Client: A proline sits among glutamines and basic residues on my target, an ArsR-family transcriptional regulator from Oceanobacillus. How does my minibinder meet that site?

Target: MVQSQTRYESQELTELLRIMSDPTRLLMAYFLQSKTYCVCEFVEMFEMTQPAISQHIRKLKRMDLITETRKGQWRYFTINDQSPYYSLVQQILNTINPEDTKVKSILLKEKPMEC

Starting minibinder: NVKDVNGEITVYKTPPEYGAEPLYLRSKSGKYFLVMIFPGGSYEVAEIDEDDYDWAKENGEEKPAIDVLLEVKKEHNEEAMEKVASALAKLYNQ

The predicted pose of the binder on its target:
């Protein structure tokens, strides 16, 4: 089976790369590949305020990179594997070294939380 | 405090997010801020970019900060209102 490569308009790709270039958004997407998270968990992990985290979430959602699920009053996020950008984003994220010092320090701050 | 928030200060109020009430503010020098007010009357602030502020202009309601402070007083208490007022005045003068 021959698999075709997804193609993007240059402006569309530029915007995707602009969204992914932020260190916080990059690592948020990285963690969302393997687990769901809520806002409170990201606040603790990244040691940022809720408004700061909320803006990063909005940018990722507007670019169709993450999806939101509601369970009762709680809102959870995960990587959007139905995104037209998913294959490219996954390739970028898979180049991140899981032994990266920043990645490990953020994971140490992860707390079991019910949002 | 409330006396430092005059008719010059306006904000964009957008629908509640993650249990908080968002207020978007542009300072005198052209910086942008998001203030989130929580159910207990506390607040948090982040500096944001122009894209975030422009989104708020398109999706929110422009209100005089005074009107928002009256809502905070009614929904919470005078102490919360004074804290938010001081925050808005400080951020506006950045």
């Amino acid at each position: 089976m021959v698999q075709s490569q997804t193609r993007y308009e240059s402006q569309e790709l530029t915007e995707l790369l602009r969204i992914m270039s932020d260190p916080t958004r990059l690592l948020m997407a990285y963690f969302l590949q393997s687990k769901t998270y809520c806002v409170c968990e990201f606040v603790e992990m990244f040691e940022m305020t809720q408004p700061a985290i909320s803006q990063h979430i909005r940018k990722l959602k507007r670019m169709d990179l993450i999806t939101e699920t509601r369970k009762g009053q709680w809102r959870y996020f995960t990587i959007n594997d139905q995104s037209p950008y998913y294959s490219l984003v996954q390739q970028i994220l898979n180049t991140i070294n899981p032994e990266d010092t920043k990645v490990k320090s953020i994971l140490l701050k992860e707390k079991p939380m019910e949002c | 405090n409330v006396k430092d928030v005059n008719g010059e200060i306006t904000v964009y109020k957008t629908p509640p997010e993650y249990g908080a009430e968002p207020l978007y503010l542009r300072s005198k020098s052209g910086k942008y801020f998001l203030v989130m007010i929580f159910p207990g009357g506390s607040y948090e602030v982040a500096e944001i970019d122009e894209d975030d502020y422009d989104w708020a202009k398109e999706n929110g309601e422009e209100k005089p900060a005074i009107d928002v402070l009256l809502e905070v007083k009614k929904e919470h208490n005078e102490e919360a209102m004074e804290k938010v007022a001081s925050a808005l005045a400080k951020l506006y003068n950045q």

Consultant: All structures and outcomes here are computed, not measured. The binder's Leu34, Met36, Glu44 and Ala46 surround that proline, target Pro51. Binder Tyr18 rests against the target's Val39, Ser54, Arg75 and Phe77, while acidic side chains pair with target Arg58 and Lys59.

Client: Taking this binder as the current lead, what do p.Tyr18Asp, p.Phe38Asn and p.Glu44Val do?

Consultant: Predicted affinity falls sharply. In its loop, Asp18 forms a salt bridge with target Arg75 but gives up the tyrosine's contacts with Ser54 and Phe77. On the strands, Asn38 only grazes target Gln50, and Val44 cannot keep glutamate's hydrogen bond to that residue's backbone. New charge pairing apparently cannot offset these losses.

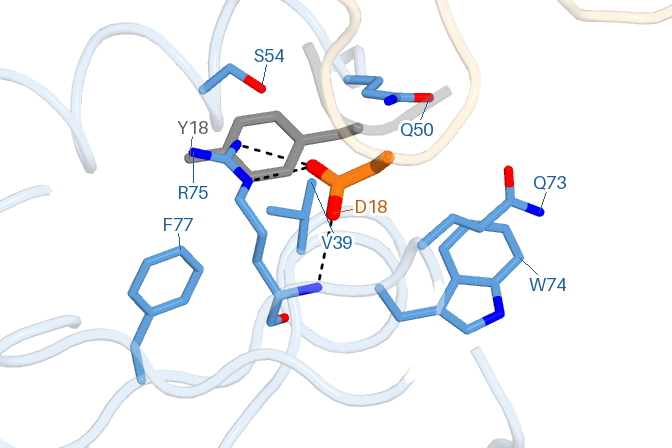
The p.Tyr18Asp change, with the old side chain gray, the new orange, and target residues including Val39, Arg75 and Phe77 blue. Here and below, any dashes link polar atoms that lie close in one sampled model; the description keeps to bonds found in a majority of the models.

Client: What about p.Glu17Ala, p.Met36His and p.Ala46Leu?

Consultant: Predicted affinity drops steeply, and no reliable binding arrangement emerges, so explanations are inferences. Alanine cannot keep loop residue Glu17's salt bridge to target Arg58, and leucine may crowd target Pro51 and Ala52, where the small Ala46 fits.

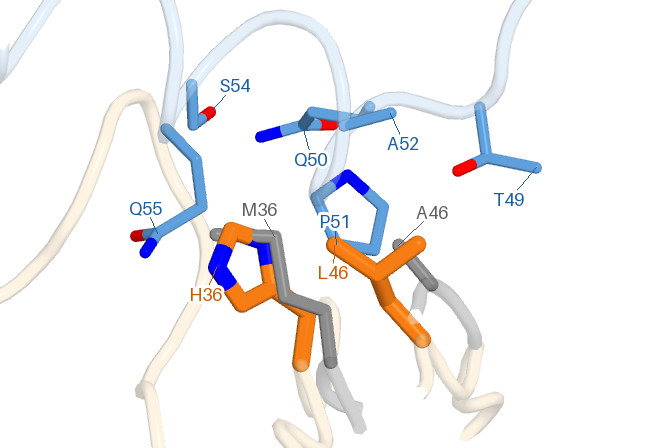
The p.Ala46Leu and p.Met36His changes near target Gln50, Pro51 and Ala52.

Client: And p.Tyr18Trp, p.Ala46Gly and p.Ile48Asn?

Consultant: A large fall in predicted affinity, with the binder's placement uncertain. Tryptophan may be too bulky for Tyr18's site, while glycine removes the methyl group touching target Pro51 and may loosen the strand. The original Ile48 only brushes target Gln55.

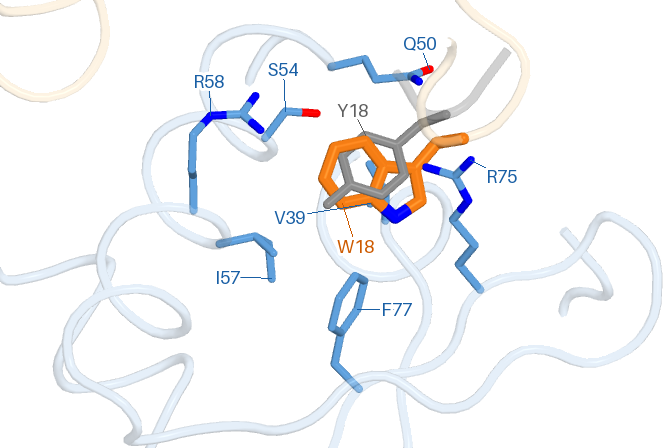
The p.Tyr18Trp change beside target Val39, Ser54, Arg75 and Phe77.

Client: How does the variant with p.Glu44Thr, p.Asp52Leu and p.Trp55Leu fare?

Consultant: Its predicted affinity is far lower, and it finds no dependable fit. In the binder's first helix, Asp52 pairs with target Lys59, and Trp55 lies against target Arg58 and Arg62. Leucines offer neither the charge nor the aromatic face that suits such cations.

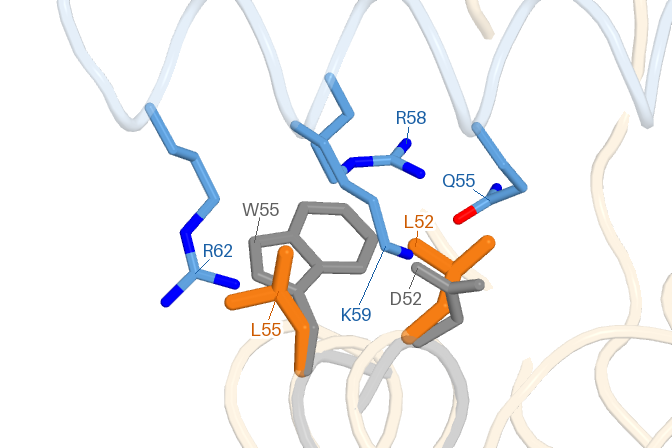
The p.Asp52Leu and p.Trp55Leu changes, overlaid on the earlier pose, with target Arg58, Lys59 and Arg62.

Client: What follows from p.Tyr18Met, p.Leu34Tyr and p.Glu44Leu?

Consultant: Predicted affinity falls heavily, leaving no trustworthy geometry. Possible causes include losing the ring beside target Phe77, adding bulk beside target Pro51 and removing the carboxylate that bonds to target Gln50.

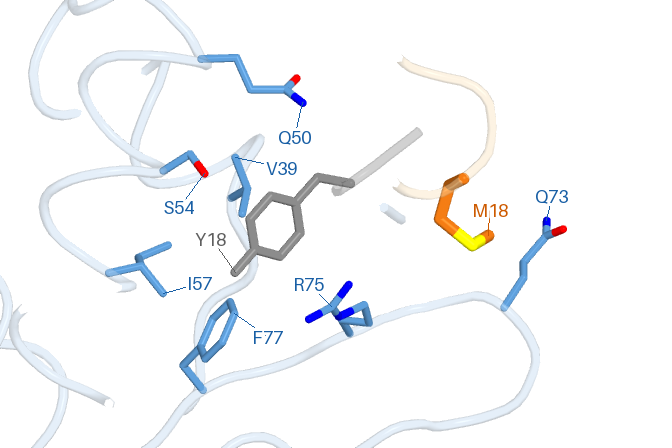
The p.Tyr18Met change, overlaid on the earlier pose, with target Val39, Arg75 and Phe77.

Client: And p.Phe38Asn, p.Val45Ile and p.Asp52Asn?

Consultant: Predicted affinity is much reduced. Asn38 loses phenylalanine's contact with target Gln50, and position 45 loses its backbone hydrogen bond to target Thr49. Neutral Asn52 hydrogen-bonds to target Gln55 but forfeits the Lys59 salt bridge. Binder Asp51 picks up that lysine, apparently without compensating.

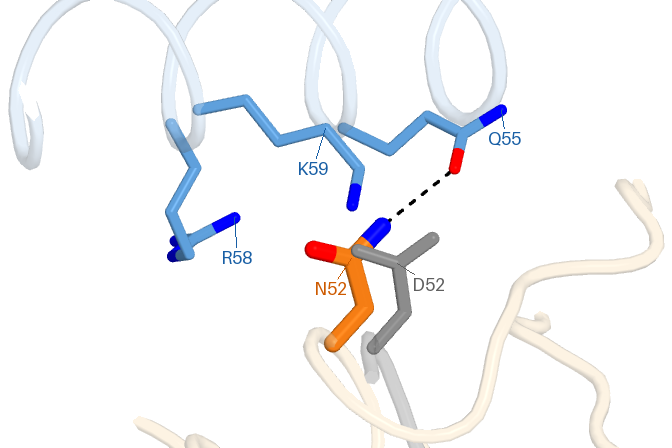
The p.Asp52Asn change near target Gln55, Arg58 and Lys59.

Client: What about p.Glu21Gln, p.Leu25Ile and p.Asp51Glu?

Consultant: Predicted affinity rises, and this variant becomes the current lead. Asp51 has no lasting target contact, whereas the longer Glu51 reaches from the first helix to pair with target Arg18 and rest on Lys59, despite the target's like-charged Glu15 nearby. That reach plausibly helps, although strand positions 21 and 25, neither steadily touching the target, could contribute.

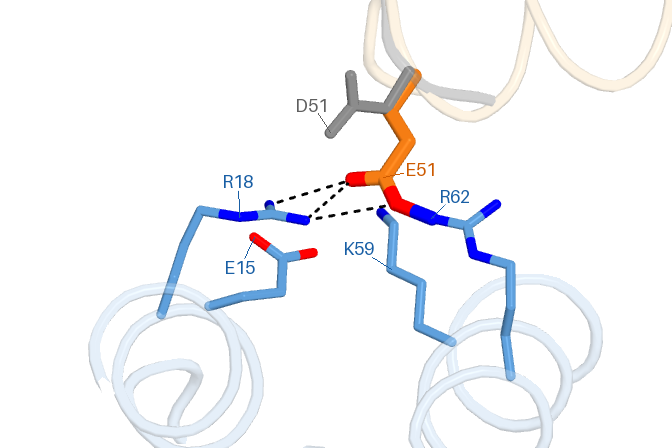
The p.Asp51Glu change near target Glu15, Arg18 and Lys59.

Client: From there, what do p.Tyr18Trp, p.Glu44Phe and p.Glu51Trp do?

Consultant: They lower predicted affinity greatly, and the complex is unresolved. Large aromatics replace the carboxylates that engage target Gln50 and Arg18, and tryptophan may again fit Tyr18's site poorly.

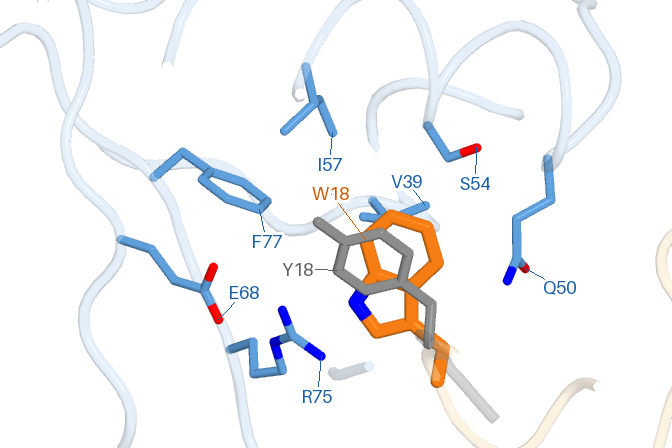
The p.Tyr18Trp change, overlaid on the earlier pose, with target Val39, Arg75 and Phe77.

Client: And p.Leu34Ala, p.Tyr43His and p.Glu62Leu?

Consultant: Predicted affinity goes up, so all three join the current lead. On its strand, Ala34 keeps little of leucine's contact with target Pro51 and Gln55. However, binder Ile48 now settles against Gln55, and binder Glu17 regains a hydrogen bond to target Ser54. A smaller side chain may let neighbours seat better. Binder positions 43 and 62 make no stable target contact before or after.

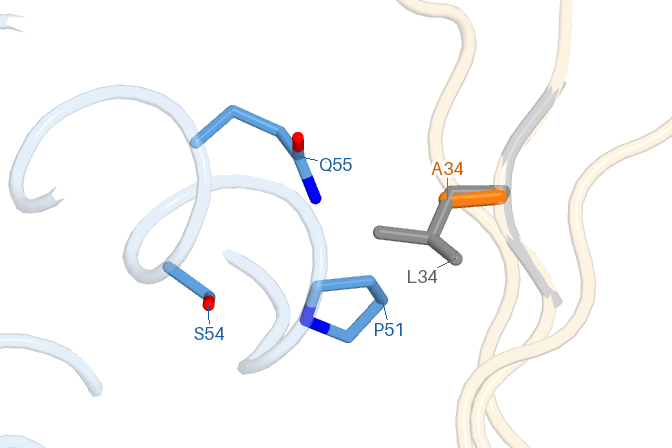
The p.Leu34Ala change beside target Pro51, Ser54 and Gln55.

Client: How about p.Phe38Met, p.Glu44Lys and p.Ile48Gly?

Consultant: A steep fall in predicted affinity, with no convincing docking. Lys44 reverses a charge facing a largely basic site, Met38 removes the ring against target Gln50, and Gly48 has no side chain for target Gln55. Any could matter.

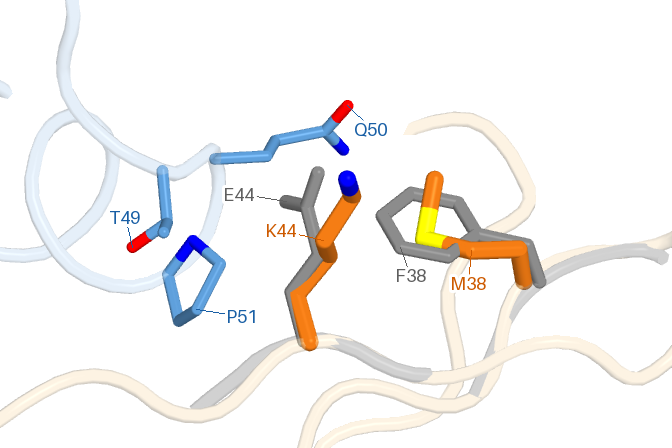
The p.Glu44Lys and p.Phe38Met changes, overlaid on the earlier pose, with target Thr49, Gln50 and Pro51.

Client: What happens with p.His43Tyr, p.Glu51Asp and p.Leu62Glu?

Consultant: Predicted affinity falls with these three reversions. Asp51 still pairs with target Arg18 but no longer rests on Lys59, and binder Tyr24, Ile48 and Asp52 lose contacts with target Gln55. Glutamate's length may matter, though indirect effects from positions 43 and 62 remain possible.

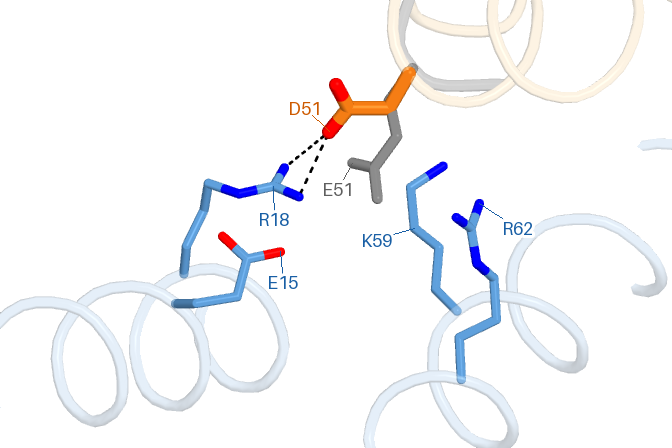
The p.Glu51Asp change near target Glu15, Arg18 and Lys59.

Client: And p.Met36Asp, p.Leu70Glu and p.Lys74Glu?

Consultant: This variant raises predicted affinity and becomes the current lead. Strand residue Asp36 keeps methionine's contact with target Pro51 but not Gln50, while positions 70 and 74, in the second helix, stay off the interface. The contacts don't explain the gain; added negative charge may complement the basic site.

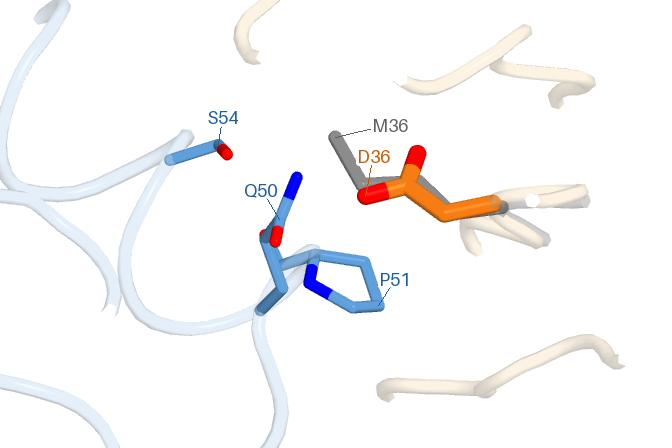
The p.Met36Asp change beside target Gln50, Pro51 and Ser54.

Client: What do p.Glu17Tyr, p.Tyr18Glu and p.Glu51Asp give?

Consultant: Much lower predicted affinity. Tyr17 takes up contacts with target Val39, Ser54 and Arg75, but the salt bridge to Arg58 goes, and neither swapped residue covers Phe77. Asp51 merely skims target Arg18 and Lys59, both of which pair with Glu51 in the current lead.

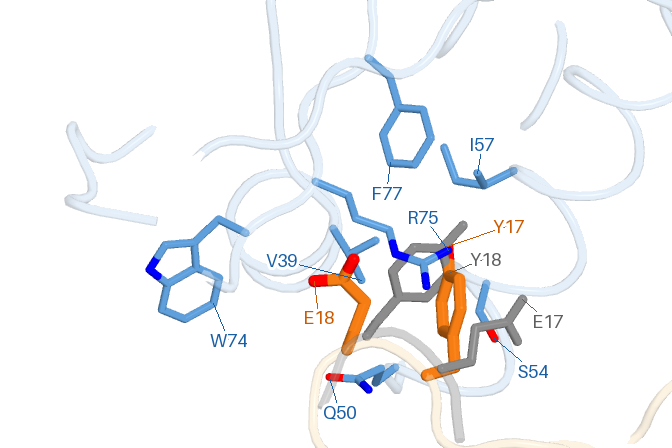
The p.Tyr18Glu and p.Glu17Tyr changes near target Val39, Ser54, Arg75 and Phe77.

Client: What about p.Glu17Pro, p.Asp49Asn and p.Glu51Tyr?

Consultant: Predicted affinity plunges, and the binder's position is unclear. These changes remove acids that pair with target Arg58, Lys59 and Arg18, probably eroding electrostatic attraction. Proline may also distort the loop.

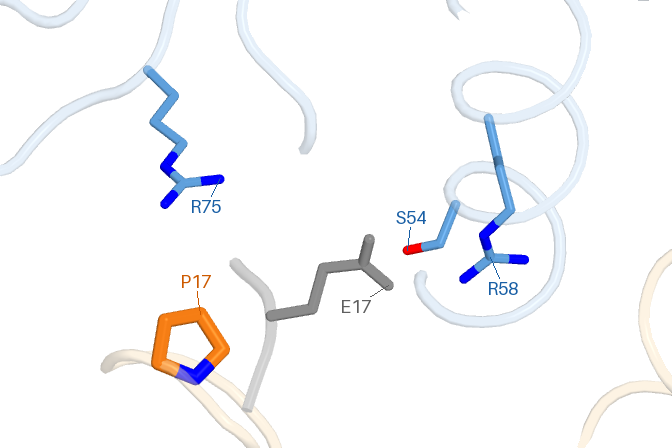
The p.Glu17Pro change, overlaid on the earlier pose, with target Ser54, Arg58 and Arg75.

Client: And p.Glu44Leu, p.Asp49Leu and p.Asp52Asn?

Consultant: Predicted affinity falls a long way, with no reliable complex. Target Lys59 loses two acidic partners, and Leu44's side chain cannot hydrogen-bond to target Gln50. Both are likely costs.

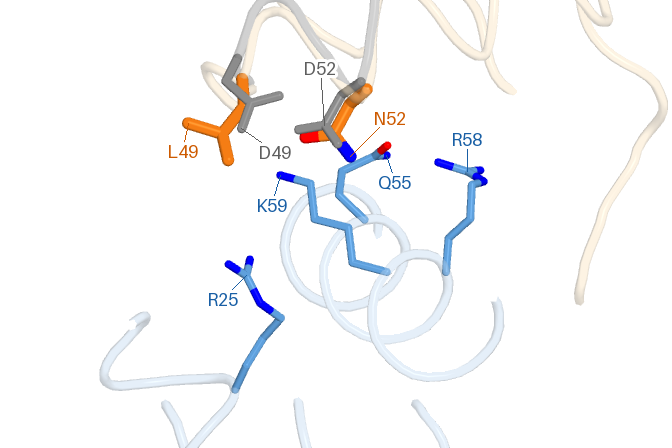
The p.Asp52Asn and p.Asp49Leu changes, overlaid on the earlier pose, with target Gln55, Arg58 and Lys59.

Client: How do p.Tyr18Leu, p.Asp36Ser and p.Glu51Tyr fare?

Consultant: They cut predicted affinity severely and leave the arrangement uncertain. Leucine probably covers the target's Val39 and Phe77 patch less well than tyrosine, and two negative charges disappear.

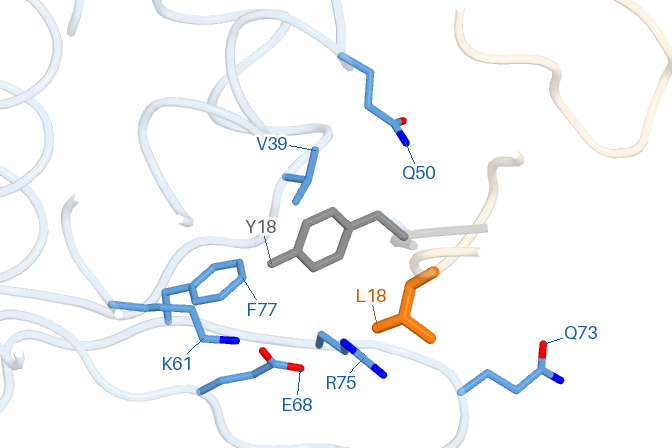
The p.Tyr18Leu change, overlaid on the earlier pose, with target Val39, Arg75 and Phe77.

Client: What about p.Phe38Asn, p.Ala46Val and p.Asp52Ser?

Consultant: Predicted affinity drops sharply, without a well-defined fit. Branched Val46 may crowd target Pro51 and Ala52, while the other changes remove the ring against target Gln50 and an acid facing Lys59.

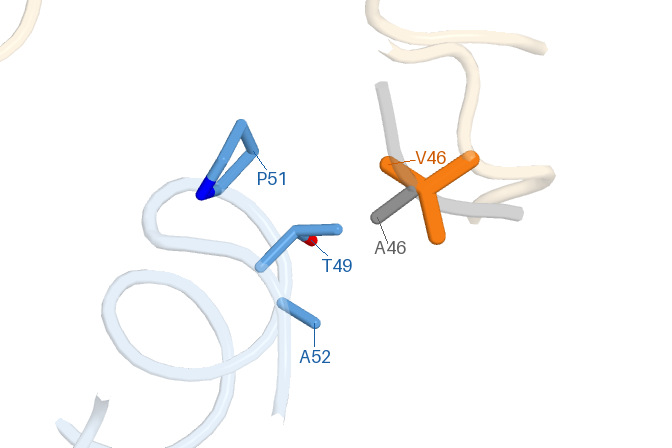
The p.Ala46Val change beside target Thr49, Pro51 and Ala52.

Client: Which design comes out best overall?

Consultant: The current lead, with a confidently modelled interface and predicted affinity far above the start. It carries p.Glu21Gln, p.Leu25Ile, p.Leu34Ala, p.Met36Asp, p.Tyr43His, p.Asp51Glu, p.Glu62Leu, p.Leu70Glu and p.Lys74Glu.

Its sequence: NVKDVNGEITVYKTPPEYGAQPLYIRSKSGKYFAVDIFPGGSHEVAEIDEEDYDWAKENGELKPAIDVLEEVKEEHNEEAMEKVASALAKLYNQ

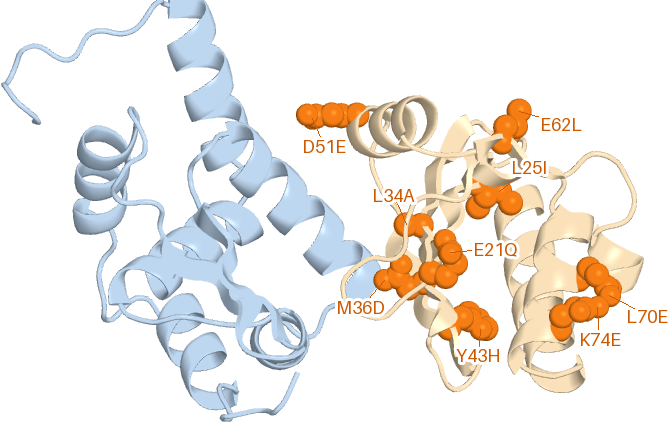
The whole final complex, with the target pale blue, the binder pale orange, and side chains differing from the start as orange spheres.

Client: So what does this target want from a binder?

Consultant: The predictions favor acids facing its basic residues: binder Glu17 for target Arg58, Asp49 and Asp52 for target Lys59, and the longer glutamate at 51 for target Arg18 and Lys59. They also favor keeping the binder's aromatics: Tyr18 on the target's Val39 and Phe77 patch, Phe38 on target Gln50, and Trp55 against target Arg58 and Arg62. Around target Pro51, they favor alanines at binder positions 34 and 46, accept Asp36, and retain Glu44 for its hydrogen bond to the target backbone.

They argue against neutralizing or reversing those acids, replacing Tyr18 even with tryptophan, and enlarging Ala46. Every variant combines three changes, so each position's individual contribution remains an inference.